Nanobody design against phosphoribosyl-AMP cyclohydrolase

Target, phosphoribosyl-AMP cyclohydrolase: MNTEPTWMAEVVFDENGLIPAIAQDAETGQILMVAWMSREALAETAATGRAVYWSRSRQRLWRKGEESGHAQDVHELRLDCDGDVILLKVHQNGGIACHTGRASCFYRRLEGTASQAEWITIDPVLKDPELIYK

Starting nanobody, numbered sequentially like the target: QVQLQESGGGLVQSGGSLRLSCAASRNTYRIIAAGWYRQAPGNQRELVASIRSDGGTKYVDSVKGRFTISRDIAENTVYLQMNSLNPEDTAVYYCKGLVKAGGVFRFYWGKGTQVTVSS

This is the structural model for those sequences.
Amino acid sequence: MNTEPTWMAEVVFDENGLIPAIAQDAETGQILMVAWMSREALAETAATGRAVYWSRSRQRLWRKGEESGHAQDVHELRLDCDGDVILLKVHQNGGIACHTGRASCFYRRLEGTASQAEWITIDPVLKDPELIYK
Amino acid sequence: QVQLQESGGGLVQSGGSLRLSCAASRNTYRIIAAGWYRQAPGNQRELVASIRSDGGTKYVDSVKGRFTISRDIAENTVYLQMNSLNPEDTAVYYCKGLVKAGGVFRFYWGKGTQVTVSS
Repeated sequence: MNTEPTWMAEVVFDENGLIPAIAQDAETGQILMVAWMSREALAETAATGRAVYWSRSRQRLWRKGEESGHAQDVHELRLDCDGDVILLKVHQNGGIACHTGRASCFYRRLEGTASQAEWITIDPVLKDPELIYK
Repeated sequence: QVQLQESGGGLVQSGGSLRLSCAASRNTYRIIAAGWYRQAPGNQRELVASIRSDGGTKYVDSVKGRFTISRDIAENTVYLQMNSLNPEDTAVYYCKGLVKAGGVFRFYWGKGTQVTVSS
């Protein structure tokens, strides 16, 4: 069938050859972001211990933060019960995982009444996005 | 606790060679994949080379053609052969490996080994 390692064979990629990946701060437990990994991205992450994703918009490997110094150092990889989601326990160098300049991409909370709910921004911008993405 | 251990560092003249080794502290801990990193004073720790579980390798541009990463599965050891060394290669070199122990896969850092290249 194939010659890949046993651990990789247990991973279930979707029809596009991708798997969702959750990055979680290894110390605080904060969920930082969700991205996608190809088989190649996962293999490189396992080899280097630095998070590598697949950019769906650019159709290429995304070595998050390697050039900026904001790389994610992986402490642990976990696979969900169905084998179709990866959890990366990481240290986010620089403390900014989100392109908005926030620590986490999950910075909006649903607030209000059942009839008048809104997504409210609840986390601060910690670094000016214009300074990150020149 | 499980540790990866580097060896083979030292002082070498410019143009010389060194071979670094990375091994697990216990023979029951299998190194599945690994990367070599280096850190010079005042700099961030940077990836130098990596080897995948299937044997595929990658290198950063600054070391291509001079450094070779390899893995001896039987000896459970990862190597970094460094040729044509220059003073800019001076750094502490770290192994980071994906290690299998009893069905569990985790990353471990080595303690680092100093490489000093004199002019």

All structures and effects on binding described here are computed predictions, not measurements.

The first trial makes Gly35Asp, Ser50Thr, Arg52His and Arg106Phe in the binder, and is predicted to destabilize the complex severely. In the starting design, Gly35 in CDR1 forms a backbone hydrogen bond with target Ala47, and Arg52 in CDR2 rests against target Ala43 and Ala47. Ser50 and Arg106 only graze the target. The variant has no reliable pose. A charged side chain so near the target backbone may be hard to accommodate, but no change is isolated.

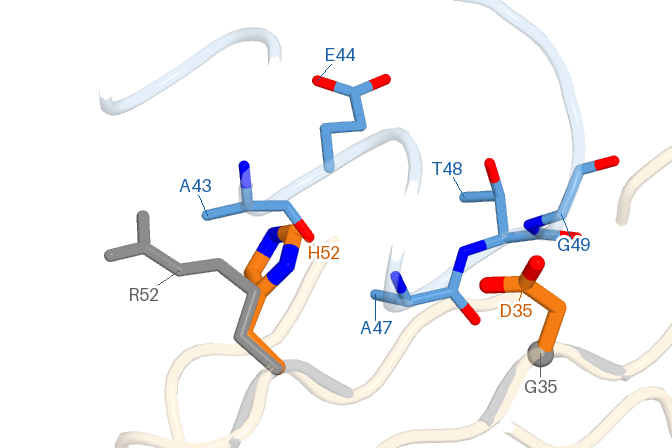
Arg52His and Gly35Asp laid onto the earlier pose near target Ala43, Glu44 and Ala47, with old side chains gray, new ones orange and target residues blue. These views use one predicted model apiece and draw its polar contacts as dashes; the text follows the consensus of the predictions, so the two can differ.

With Gly35Ile, Arg52Val, Lys96Ile and Phe105Met, the second trial is predicted to bind far worse than the starting design. Binder Lys96 in CDR3 had hydrogen bonded to the backbone of target Gly49 and Val74, which an isoleucine side chain cannot do. Isoleucine also adds bulk at position 35. Either could matter, though the model cannot place this variant with confidence.

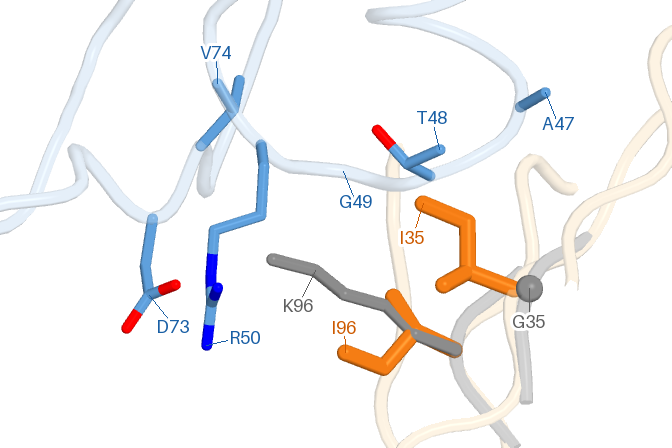
Lys96Ile and Gly35Ile laid onto the earlier pose near target Ala47, Gly49 and Val74.

The third trial, Lys58Arg with Arg106His, leaves predicted binding about the same. Binder Arg58 in CDR2 keeps the lysine's salt bridge to target Glu44 and adds packing against Glu44 and Arg63, but still sits near the positive charge of Arg63. Binder His106 lies more closely against target Glu76. The extra contact brings no clear gain, and the starting design remains the running best.

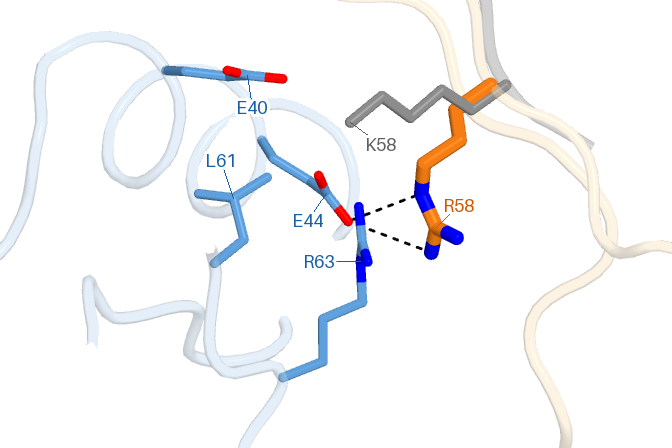
Lys58Arg beside target Glu40, Glu44 and Arg63.

Ala33Phe and Phe107Ile, in the fourth trial, are predicted to destabilize the complex greatly. Binder Ala33 had sat against target Ala47, while Phe107 in CDR3 covered target Ala46, Gly49, Val74, His75 and Leu77. No dependable pose emerges. The new ring may crowd position 33, or isoleucine may fill the ring's place at 107 poorly.

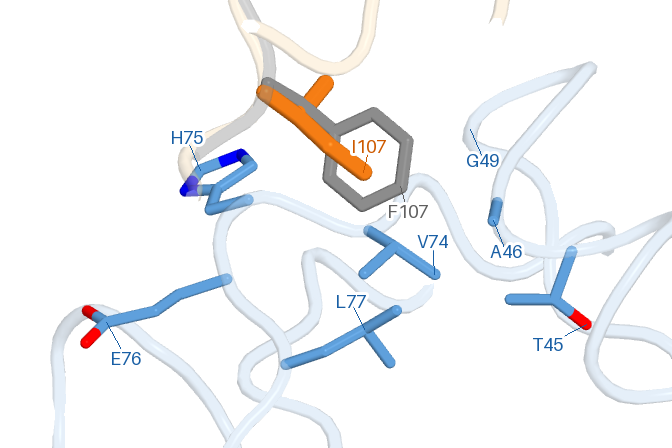
Phe107Ile laid onto the earlier pose among target Ala46, Gly49, Val74, His75 and Leu77.

The fifth trial makes Leu98Phe alone and is predicted to stabilize the complex. The leucine in CDR3 only brushed target Ala46, whereas phenylalanine packs against target Trp7, Ala46 and Leu77. Binder Ser50 also settles against target Ala47. The larger ring probably helps by covering hydrophobic surface that leucine could not reach. This becomes the running best.

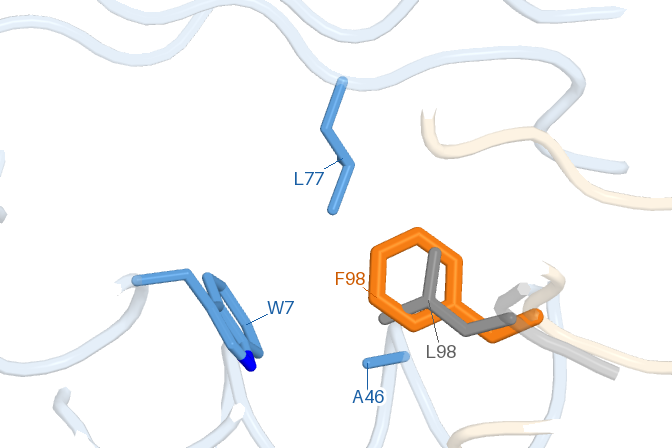
Leu98Phe with target Trp7, Ala46 and Leu77.

The sixth trial combines Asp54Glu, Gly56Tyr, Phe98Met and Gly102Asp, and the result is predicted to bind better than the running best. The contacts do not explain why. Binder Met98 gives up the ring's packing and only skims target Ala46, and Ser50 loses its packing with target Ala47. Binder Glu54 just reaches target Pro5, while Tyr56 and Asp102 make no lasting contact. All four changes carry forward, with none individually credited.

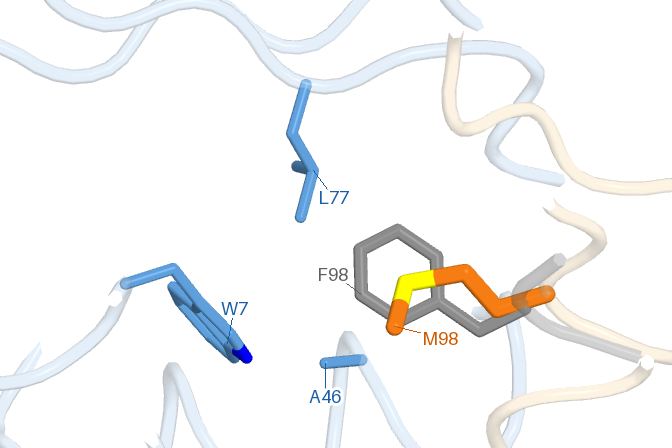
Phe98Met with target Trp7, Ala46 and Leu77.

Predicted binding is worse in the seventh trial, which makes Arg52Ser and Ser53Thr. In the running best, binder Arg52 forms a salt bridge with target Glu40 and packs against Ala43. Serine does neither and only grazes target Ala47, while Thr53 lightly meets target Trp7. Binder Glu54 gains packing on target Pro5, but Lys58 loses its salt bridges to target Glu40 and Glu44, and Gly35 its bond to target Ala47. The pair seems to loosen the binder's hold along this helix.

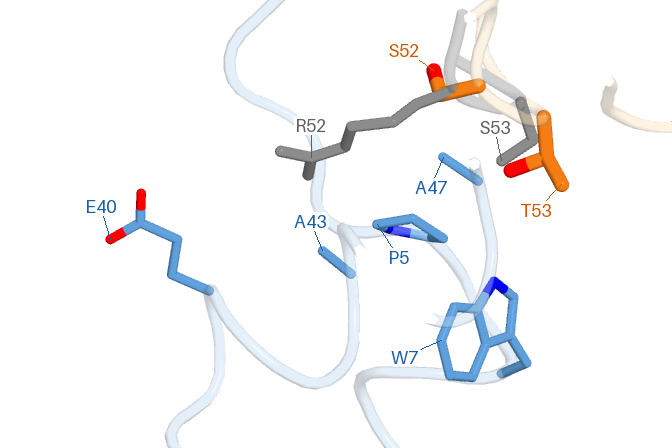
Arg52Ser and Ser53Thr near target Pro5, Trp7, Glu40, Ala43 and Ala47.

Arg52Trp, the only change in the eighth trial, is predicted to destabilize the complex sharply. Tryptophan cannot replace the arginine's charge pairing with target Glu40, and its broad, rigid ring may fit poorly beside target Ala43. That remains an inference, since the variant's pose is uncertain.

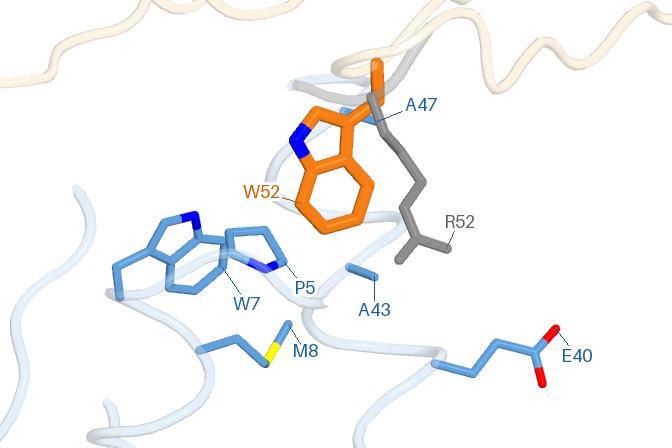
Arg52Trp near target Trp7, Glu40, Ala43 and Ala47.

The ninth trial pairs Lys58Asn with Lys96Asn and is predicted to bind much worse. Binder Lys58 had paired with target Glu40 and Glu44, and Lys96 had reached the backbone of target Gly49 and Val74. Asparagine is shorter and neutral, so it probably serves neither role well. The model finds no convincing pose, and the two effects cannot be separated.

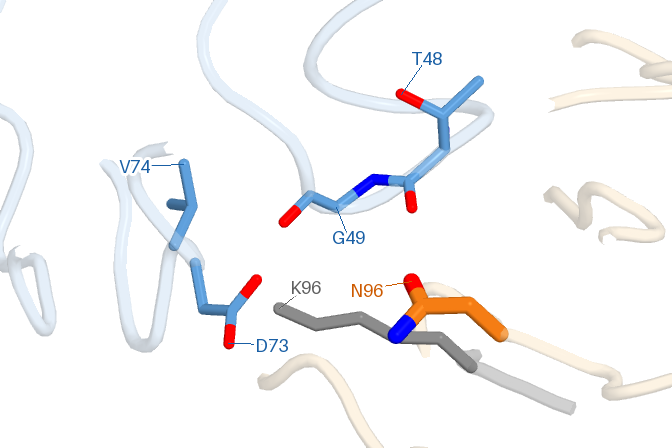
Lys96Asn near target Thr48, Gly49, Asp73 and Val74.

For Gly35Ser with Phe107Leu, the tenth trial, the prediction is a much less stable complex. Binder Ser35 keeps the backbone bond to target Ala47 and adds another hydrogen bond there. Binder Leu107 retains the backbone bond to target His75 and the packing on Val74 and Leu77, but no longer packs against Ala46, Gly49 or His75. That lost coverage is a likely cause, although the serine could also carry a cost.

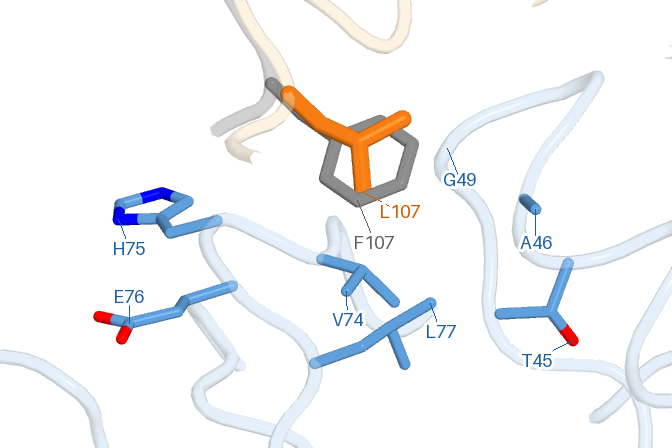
Phe107Leu among target Ala46, Gly49, Val74, His75 and Leu77.

The eleventh trial makes Arg52Phe and Lys96Arg, and is predicted to bind about as well as the running best. Binder Phe52 trades the salt bridge with target Glu40 for packing across target Pro5, Trp7, Met8, Ala43 and Ala46. Binder Arg96 preserves the lysine's bonds to target Gly49 and Val74. Binder Ala33, Ser50 and Tyr56 also gain packing, on target Ala46, Ala47 and Glu40 respectively. Well-fitted hydrophobic contact may therefore offset the missing charge pair. Neither change is kept.

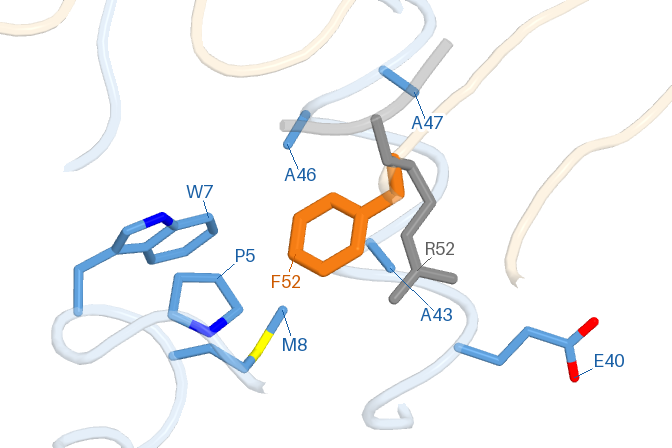
Arg52Phe with target Pro5, Trp7, Met8, Glu40, Ala43 and Ala46.

The twelfth trial, Arg52Met alone, is predicted to bind far worse. Methionine still packs against target Ala43, but it has neither the arginine's salt bridge to target Glu40 nor the phenylalanine's wide coverage. A long side chain is apparently not enough here without one or the other.

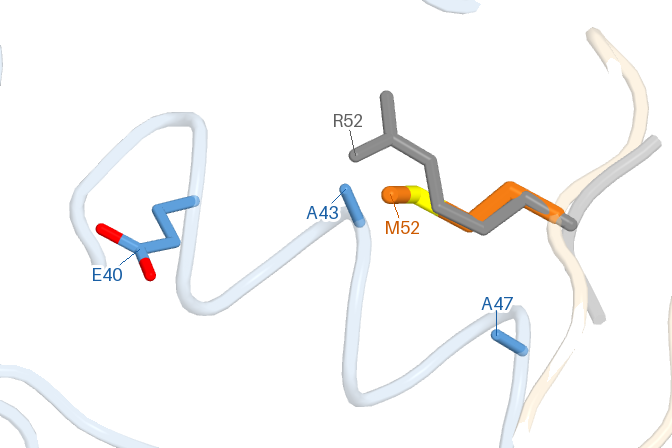
Arg52Met near target Glu40, Ala43 and Ala47.

In the thirteenth trial, Arg52His and Arg106Thr are predicted to destabilize the complex markedly. Binder Arg52 had paired with target Glu40, and Arg106 in CDR3 had packed against target His75 and formed a salt bridge with Glu76. Mostly neutral histidine and short threonine are poor substitutes for those charges, which may be why the variant has no trustworthy pose.

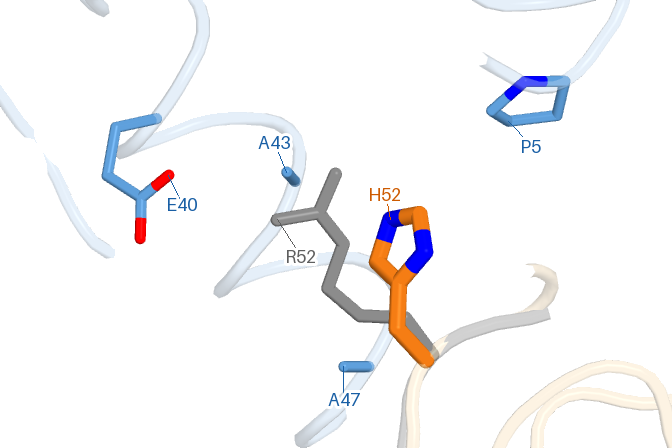
Arg52His laid onto the earlier pose near target Pro5, Glu40, Ala43 and Ala47.

Ile51Asn and Phe105Val make up the fourteenth trial, which is predicted to bind far worse. Binder Ile51 had only slight contact with target Ala47, as had Phe105 with target Glu76, so the contacts do not account for the loss of a reliable pose. Position 51 usually faces a nanobody's core, and a polar residue there might unsettle CDR2.

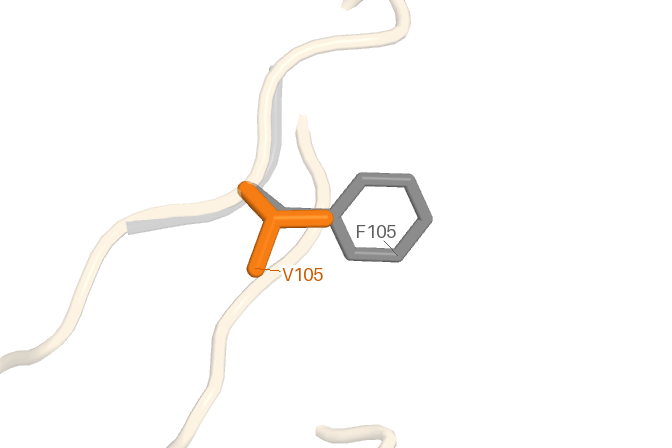
Phe105Val laid onto the earlier pose, with no target residue close enough to draw.

The fifteenth trial, Val104Ile with Phe105Tyr, is predicted to stabilize the complex. Binder position 104 stays clear of the target, and Tyr105 grazes target Glu76 as the phenylalanine did. The new contact is elsewhere, a hydrogen bond from binder framework residue Gln44 to the backbone of target Gly69. The benefit may be indirect, perhaps through the shape of CDR3. Both changes join the running best.

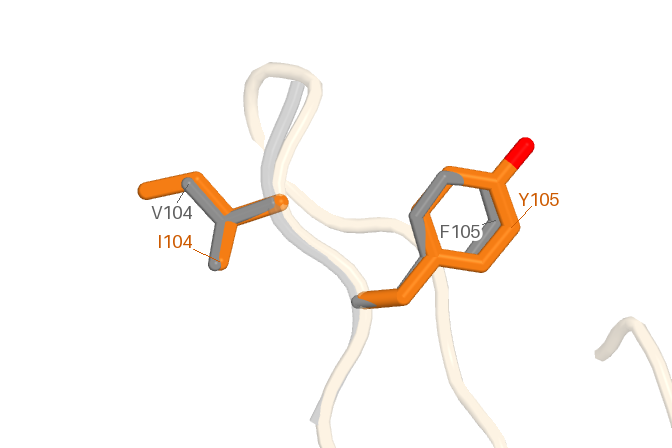
Phe105Tyr and Val104Ile, with no target residue close enough to draw.

With Tyr29Asp and Tyr108Trp, the sixteenth trial is predicted to bind better. Binder position 29 in CDR1 has no steady contact before or after. In CDR3, Trp108 packs against target His75, which the tyrosine scarcely reached, and the backbone of neighboring Phe107 gains a further hydrogen bond to that histidine. The larger ring plausibly seats this stretch against the target strand, though Asp29 may contribute. Both are carried forward.

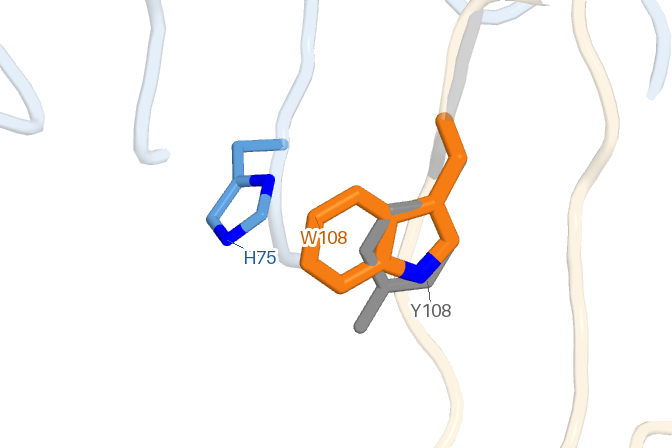
Tyr108Trp beside target His75.

The seventeenth trial makes Phe107Asp alone and is predicted to destabilize the complex severely. The phenylalanine had packed against target Ala46, Gly49, Val74, His75 and Leu77, with its backbone bonded to His75. Aspartate would remove that coverage and put a charge on a largely nonpolar patch. The pose becomes unreliable, consistent with the losses in the variants carrying isoleucine or leucine here.

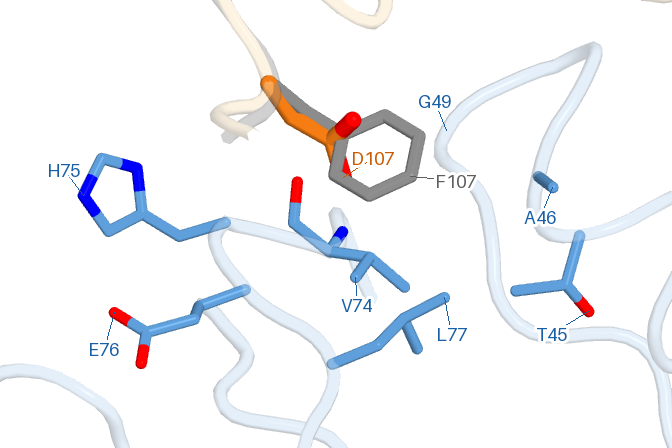
Phe107Asp laid onto the earlier pose among target Ala46, Gly49, Val74, His75 and Leu77.

The best design overall comes from the sixteenth trial. It carries Tyr29Asp, Asp54Glu, Gly56Tyr, Leu98Met, Gly102Asp, Val104Ile, Phe105Tyr and Tyr108Trp, has a confidently modelled interface, and is predicted to bind far better than the starting design.

Its sequence is: QVQLQESGGGLVQSGGSLRLSCAASRNTDRIIAAGWYRQAPGNQRELVASIRSEGYTKYVDSVKGRFTISRDIAENTVYLQMNSLNPEDTAVYYCKGMVKADGIYRFWWGKGTQVTVSS

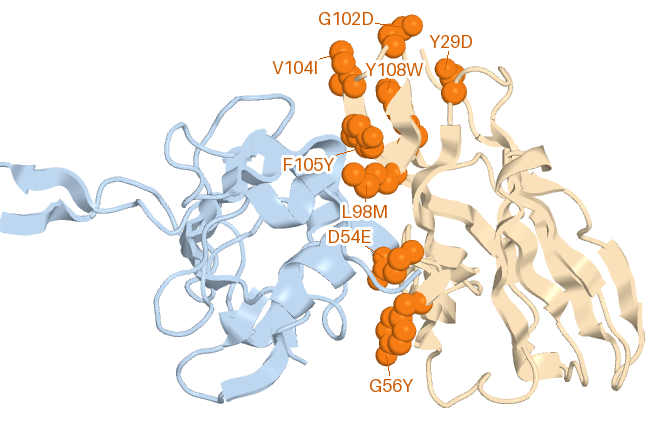
The whole final complex, with the target pale blue, the binder pale orange and side chains that differ from the start as orange spheres.

Against this target, the predictions favor a binder that grips both the helix running from Glu40 to Thr48 and the strand from Asp73 to Leu77. Between them, they favor phenylalanine at binder position 107 and a long, positive hydrogen bond donor at 96, lysine or possibly arginine, reaching the backbone of target Gly49 and Val74. Along the helix, they favor Arg52 and lysine or arginine at 58, facing target Glu40 and Glu44, with Phe52 an alternative seen only alongside Arg96. Along the strand, the best design sets Arg106 against target Glu76 and Trp108 against target His75. Phenylalanine is favored over leucine at 98, although the best design has methionine.

The binder's framework also contributes through positions left untested: Tyr37, Arg45 and Leu47 meet target Thr48 and Arg50, Gln44 meets target Ser68 and Gly69, and Trp109 meets target Asp73. Binder Gly35 is best left alone, since every variant replacing it is predicted to bind far worse, though always with other changes present. The clearest things to avoid are aspartate at 107 and methionine or tryptophan at 52. Evidence from combined changes also argues against aliphatic residues at 107, histidine or small residues at 52, and short, neutral residues at 58 and 96.